# Shaping a helical minibinder for trehalose 6-phosphate phosphatase

The target is trehalose 6-phosphate phosphatase from Actinomycetes, and the binder is a 72-residue protein with two helices. All structures and binding outcomes here are computed, and none has been tested in the laboratory.

Target sequence: MTSRATLRDAVVADPGGTLLALDFDGTLAPIVDDPAQAHVHPAAAEALSRLGGRLGTVAVITGRPVLQALELGGFRGRAGLEDLVICGQYGAERWDAATGAVSSPTRPDAVAALAEALPDWLARHGAPGARIEDKHLAVAVHTRGLGDGVLESIGRPLADLARAHGLTVEPGRQVVELRASGVTKGDALRTLVGERSPRVVVYAGDDLGDVPAFDAVDDLRRGGTTGFTVCSASTEQTALVPRADLVLDGPDAVAAWLVELADAL

Starting binder sequence: MTEEEYRAEKVVAYLKMIEHIYDRFIDRVEDKYEEYEESGESPEELLEKLGNLFDGFLWEVEIVMERMEKYL

Helix 1 makes most of the starting contacts. Near its beginning, binder E3 forms a salt bridge with target R222, while binder Y6, K10 and Y14 face an acidic stretch of target helix containing D215, D218 and D219. Binder M17 lies against target V211, A239 and R243, and binder H20 and R24 hydrogen-bond to the backbone of the target loop at T235, E236 and T238. On helix 2, binder W59 rests on target P171, with binder E60 and R67 near target L208 and P212.

Each mutant is made from the best design so far and compared with it. Replacements always refer to the binder.

## 1. W59F + R67L

W59F + R67L gives a predicted gain. The tryptophan at 59 rests only on target P171, whereas phenylalanine also reaches target G155, R156 and V169, so the smaller ring may settle more fully between the target's helix and strand. Leucine at 67 gives up arginine's contact with target P212 and its hydrogen bond to the L208 backbone, gaining a nonpolar contact with V211. Binder Y71 also comes to lie against target D215.

Either replacement could be responsible. Both are carried forward in the best design so far.

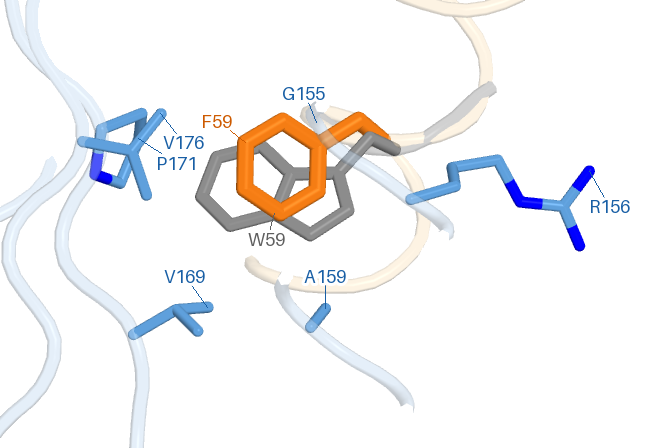
W59F near target G155, R156, V169 and P171, with the old binder laid onto the new pose, the old side chain gray, the new one orange and target residues blue. These views use one predicted model apiece and draw its polar contacts as dashes; the text counts only contacts that most of the models share.

## 2. A13D + H20F + E37K + L67R

With A13D + H20F + E37K + L67R, predicted affinity is essentially unchanged. Binder D13 meets target R243 but brings a negative charge near D218. F20 keeps histidine's contacts with target T238 and P242 and adds V241, while position 37 stays off the interface.

The restored arginine at 67 trades target V211 for P212 and a salt bridge with E170, and binder Y71 leaves target D215. Position 67 may therefore accept either chemistry, although the other replacements could mask a cost. None is kept.

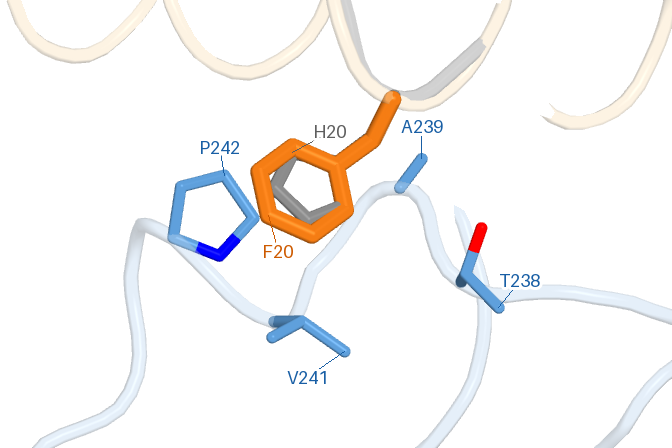
H20F beside target T238, A239, V241 and P242.

## 3. K10N + Y14L + F59Q + L67F

The mutant K10N + Y14L + F59Q + L67F ranks far worse. It cannot be placed reliably on the target, so only the old contacts offer clues. Asparagine lacks the charge that pairs binder K10 with target D215 and D218, and leucine lacks the hydroxyl through which binder Y14 bonds to D215. Glutamine puts a polar group where binder F59 covers target V169 and P171, and position 67 gains bulk beside target V211. The damage cannot be assigned to any one of these.

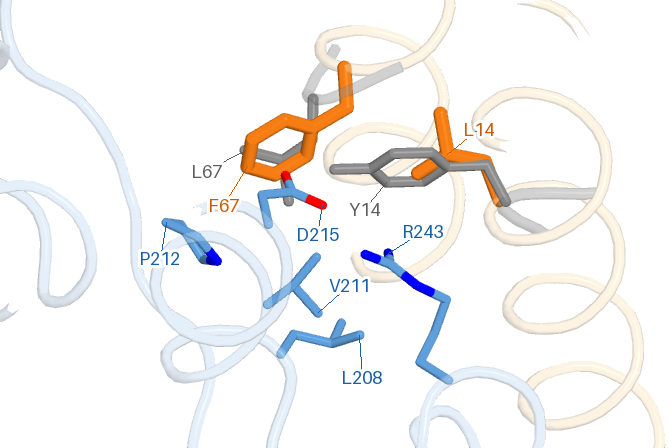
L67F and Y14L laid onto the earlier design's pose, near target L208, V211, P212 and D215.

## 4. E3D + Y6N + M17L + L53Y

A large predicted loss follows E3D + Y6N + M17L + L53Y. The shorter aspartate at 3 no longer pairs with target R222. Binder N6 hydrogen-bonds to R222 but loses tyrosine's contacts with target D218 and D219, and binder K10 shifts its salt bridging from D215 and D218 to D219. Y53 makes no lasting contact.

Binder M17 spans target V211, A239, P242 and R243, whereas leucine retains only A239. A branched side chain may be unable to follow the surface as flexible methionine does, though this is only one of several disruptions.

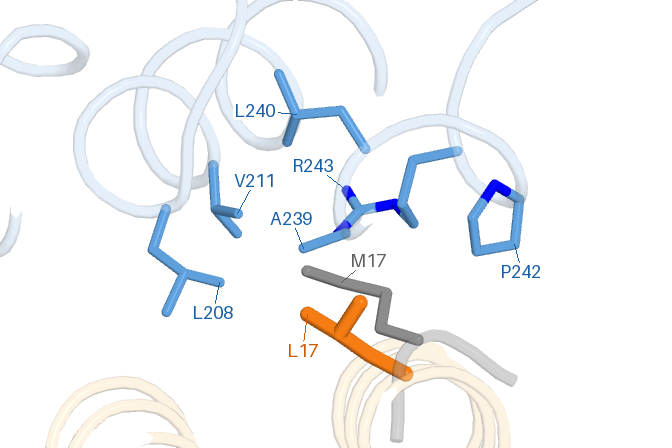
M17L among target V211, A239, P242 and R243.

## 5. A13D + I21L

A13D + I21L leaves the ranking about where it is. Binder D13 again lies against target R243 and close to D218, where attraction and repulsion may offset each other. Leucine at 21 touches target A239 just as isoleucine does, and binder H20 gains a hydrogen bond to target T238. Both replacements appear tolerated, but neither is adopted.

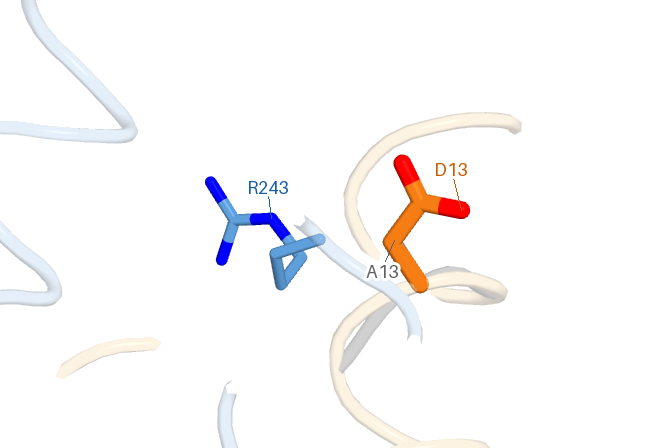
A13D next to target R243.

## 6. Y14E + H20V + G56K + V64Y

Predicted affinity decreases sharply with Y14E + H20V + G56K + V64Y, and the model finds no dependable binding arrangement. Glutamate at 14 removes the ring lying on target V211 and would put a negative charge beside D215. Valine shortens the side chain facing target T238 and P242. Binder G56 and V64 only graze target E152 and L208, respectively, but much larger residues there could crowd the interface. Repulsion and crowding are both plausible causes.

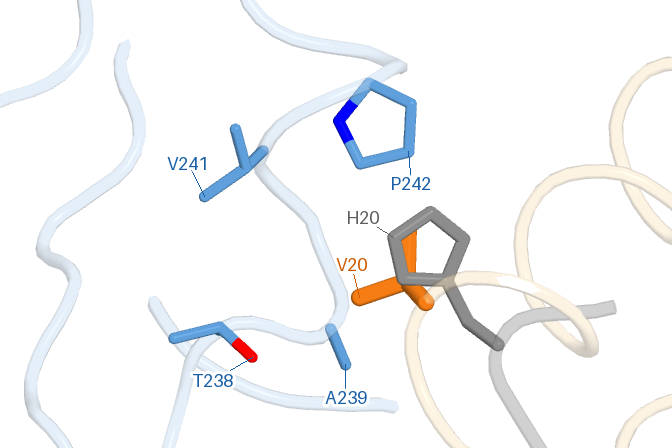
H20V beside target T238, A239, V241 and P242.

## 7. E3W + Y6H

The pair E3W + Y6H ranks worse. Tryptophan leans against target R222 but cannot reproduce glutamate's salt bridge. Histidine preserves most of tyrosine's contacts, losing the hydrogen bond to the target D219 backbone. Binder T2 also loses its backbone hydrogen bond to target R222, and binder E60 leaves target L208. These losses may outweigh a new salt bridge between binder K10 and target D219.

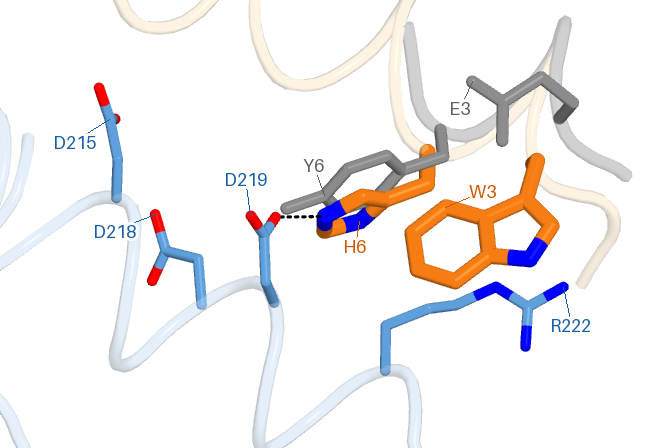
Y6H and E3W near target D215, D218, D219 and R222.

## 8. Y6N + R28H

For Y6N + R28H, the prediction shows no real change. Binder N6 only brushes target R222, and H28 loses arginine's salt bridge with target E152. The links from binder T2 and E3 to target R222 also disappear, as does the salt bridge from binder K10 to target D215.

The contacts do not explain why so much can go at so little cost. The result does caution against blaming Y6N alone for mutant 4, or the lost E3 salt bridge alone for mutant 7. The pair is not retained.

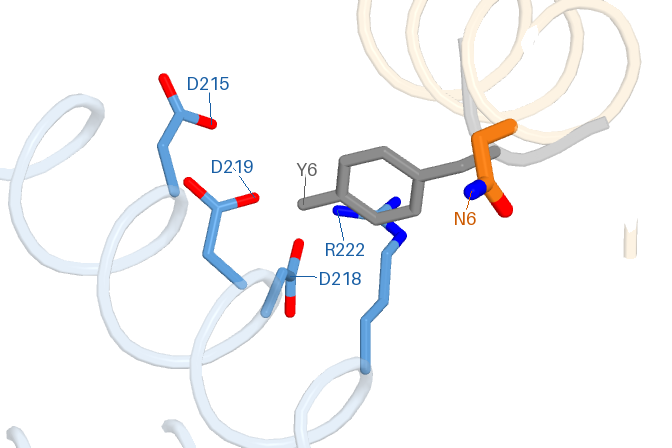
Y6N facing target D215, D218, D219 and R222.

## 9. K16Q + N52Y

K16Q + N52Y produces neither a predicted gain nor a loss. Glutamine rests on target P242 as lysine does, suggesting that this contact needs no charge. Tyrosine at 52 gives up asparagine's hydrogen bond to the target G149 backbone and lies across G149 and S153, perhaps an even exchange. The best design so far stands.

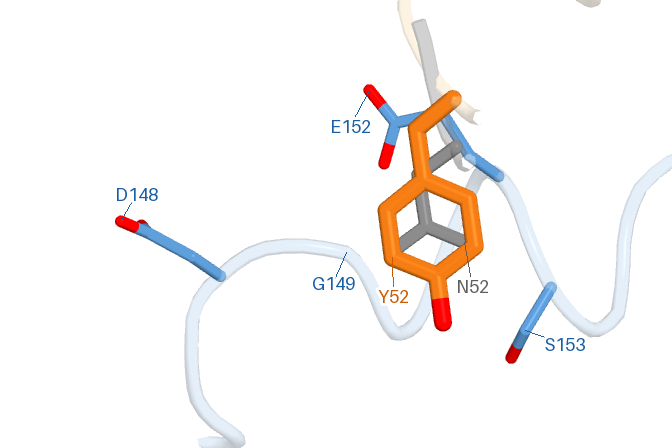
N52Y near target D148, G149, E152 and S153.

## 10. K10F + R28L + F59H + E66K

Combining K10F + R28L + F59H + E66K brings a large predicted loss, with no trustworthy placement of the binder. The nonpolar residues at 10 and 28 cannot form salt bridges with target D215, D218 or E152. Histidine makes the ring at 59 more polar, and K66 would put a positive charge near target R163.

Mutant 8 tolerates losing the bridge at 28, so suspicion falls more on the other positions. Notably, mutant 3 also alters both binder K10 and F59.

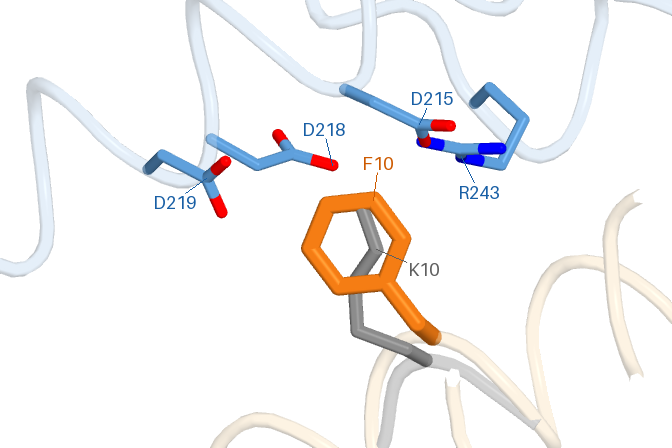
K10F laid onto the earlier design's pose, facing target D215, D218, D219 and R243.

## 11. E3I + Y14D + D55E + F59L

E3I + Y14D + D55E + F59L ranks far worse, and its position on the target is too uncertain to interpret. Isoleucine cannot pair with target R222, while D55E lengthens a side chain only loosely touching target E152 and R156. Aspartate at 14 would face the like charge of target D215, and leucine removes the flat ring at 59. Binder Y14 and F59 are recurring suspects, but neither is tested alone.

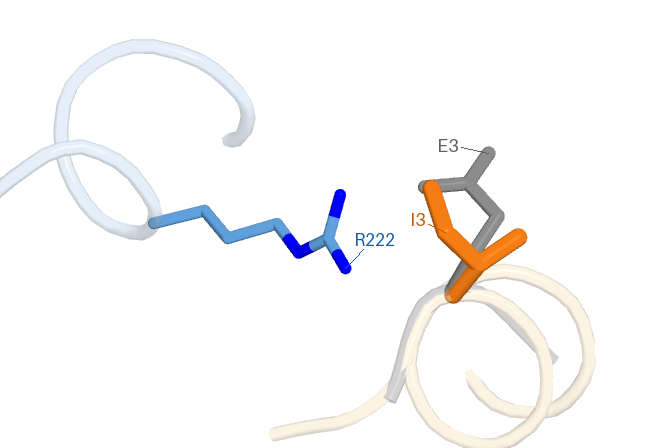
E3I laid onto the earlier design's pose, beside target R222.

## 12. R24K + N52D

Predicted affinity holds steady with R24K + N52D. Arginine at 24 hydrogen-bonds to the backbone of target T235 and E236, while lysine keeps only the bond to E236. Binder D52 loses its contact with target G149 and sits near the negative charge of E152. A new hydrogen bond from binder H20 to target T238 may partly compensate. Neither replacement is carried forward.

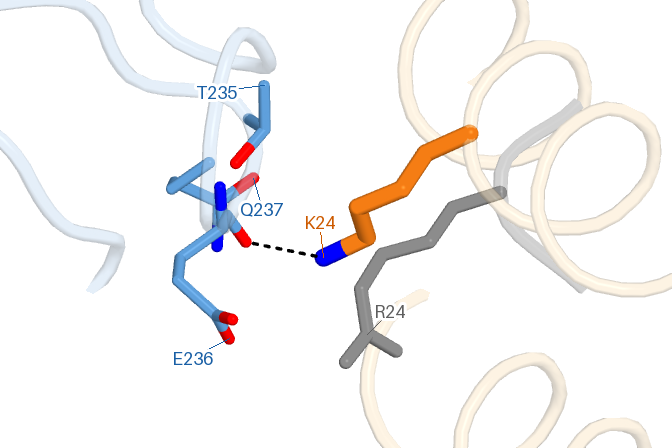
R24K beside target T235, E236 and Q237.

## 13. M17I + E62Y

With M17I + E62Y, predicted affinity decreases substantially. Isoleucine keeps target V211, A239 and R243 but loses P242. Nearby, binder H20 loses contact with target T238 and binder I21 with A239, suggesting that branching at 17 disturbs how helix 1 meets this loop. That would fit mutant 4 as well.

However, binder E62 also loses its salt bridge with target R156, which may contribute. Tyrosine instead lies along R156, A159 and R163 and hydrogen-bonds to R163, showing that added contacts need not mean a better design.

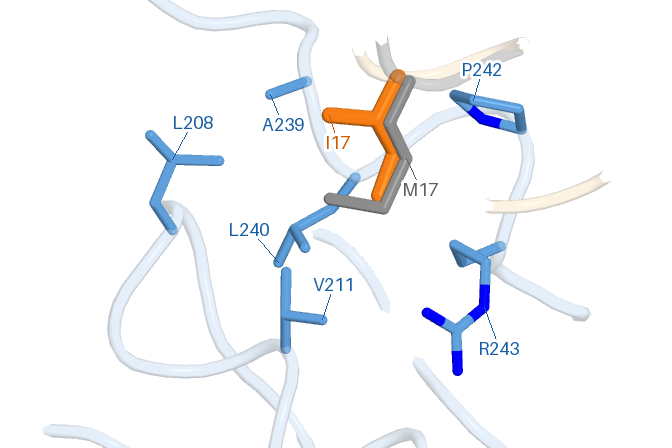
M17I among target V211, A239, P242 and R243.

## 14. K49R + Y71R

The mutant K49R + Y71R ranks about level with the best design so far. Binder R49 forms a salt bridge with target D148, and R71 forms one with target D219 while staying against D215. However, R71 also approaches the positive target R190, and binder F59 and E60 lose touch with target P171 and L208, respectively. These changes may cancel, especially as exposed salt bridges compete with water. The mutant is set aside.

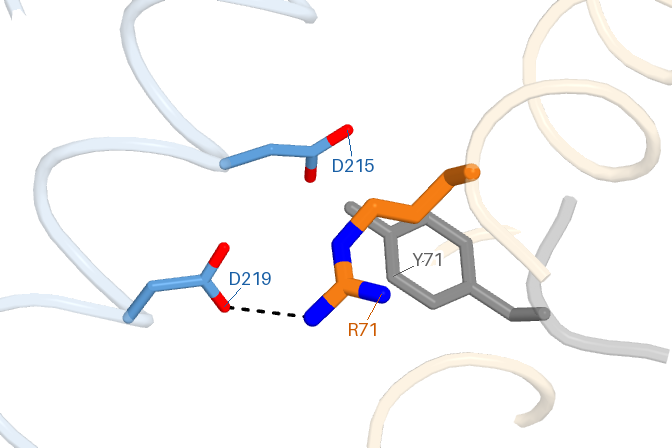
Y71R near target D215 and D219, with the old binder laid onto the new pose.

## 15. H20S + D27R + E48K + V64L

H20S + D27R + E48K + V64L yields a predicted gain. Where histidine simply rests on target T238 and P242, serine keeps P242 and hydrogen-bonds to both the side chain and backbone of T238, with its own backbone joining in. Its small size may let the helix approach the loop closely. Leucine at 64 turns valine's glancing contact with target L208 into firmer nonpolar packing.

Binder R27 only skims target T238, and K48 makes no lasting contact, though both make the binder less negative toward a target with many acidic residues. S20 and L64 offer the clearest explanations, but neither is isolated. All four are carried forward in the best design so far.

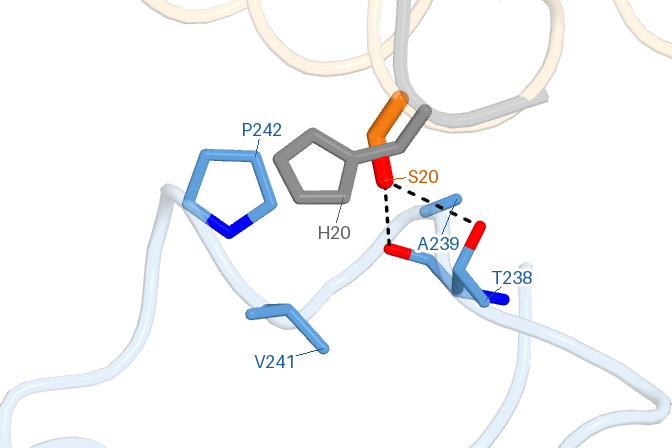
H20S beside target T238, A239, V241 and P242.

## 16. L47E + L53A

L47E + L53A makes no appreciable difference to predicted affinity. Position 47 is away from the interface with either residue. Alanine at 53 loses leucine's marginal contact with target E152, and binder N52 slips off target S153. These peripheral contacts seem to contribute little, and the replacements are not kept.

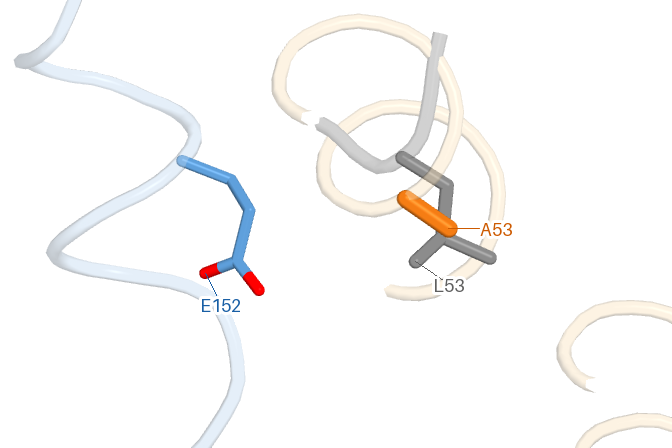
L53A near target E152.

## The final design

Mutant 15 is the best overall and ranks far better than the start, with a confidently modeled interface. It carries H20S + D27R + E48K + W59F + V64L + R67L.

Final binder sequence: MTEEEYRAEKVVAYLKMIESIYDRFIRRVEDKYEEYEESGESPEELLKKLGNLFDGFLFEVEILMELMEKYL

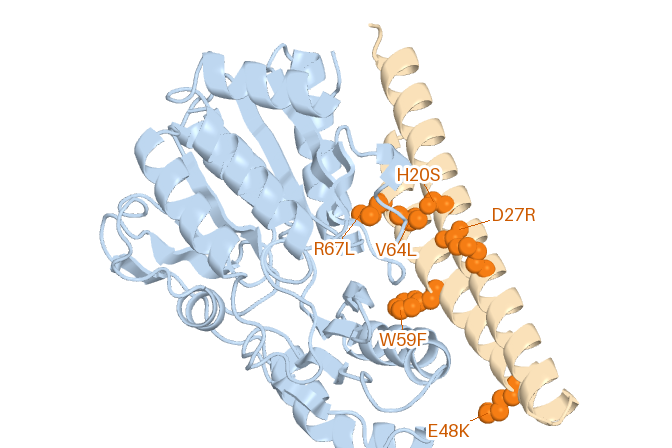
The whole final complex, with the target pale blue, the binder pale orange and side chains that differ from the start shown as orange spheres.

## What this target wants from a binder

On helix 1, the predictions favor a positive residue at binder position 10 facing target D215 and D218, and a tyrosine at 14 that covers V211 while bonding to D215. They favor flexible methionine at 17 against target V211, A239 and R243. At 20, a small hydrogen-bonding serine suits target T238, although phenylalanine appears tolerated.

On helix 2, they favor phenylalanine at 59 over target G155, R156, V169 and P171, and leucines at 64 and 67 against target L208, V211 and P212. Arginine may also serve at 67. Binder positions 13, 16, 21, 24, 28 and 52 accept the substitutions tried in otherwise mild combinations, and extra salt bridges from 49 and 71 bring no net predicted gain.

The predictions argue against removing the charge at 10, placing an acid or leucine at 14, branching at 17, or exchanging the phenylalanine at 59 for a polar or aliphatic residue. Because every mutant combines replacements, these preferences are inferences from recurring patterns.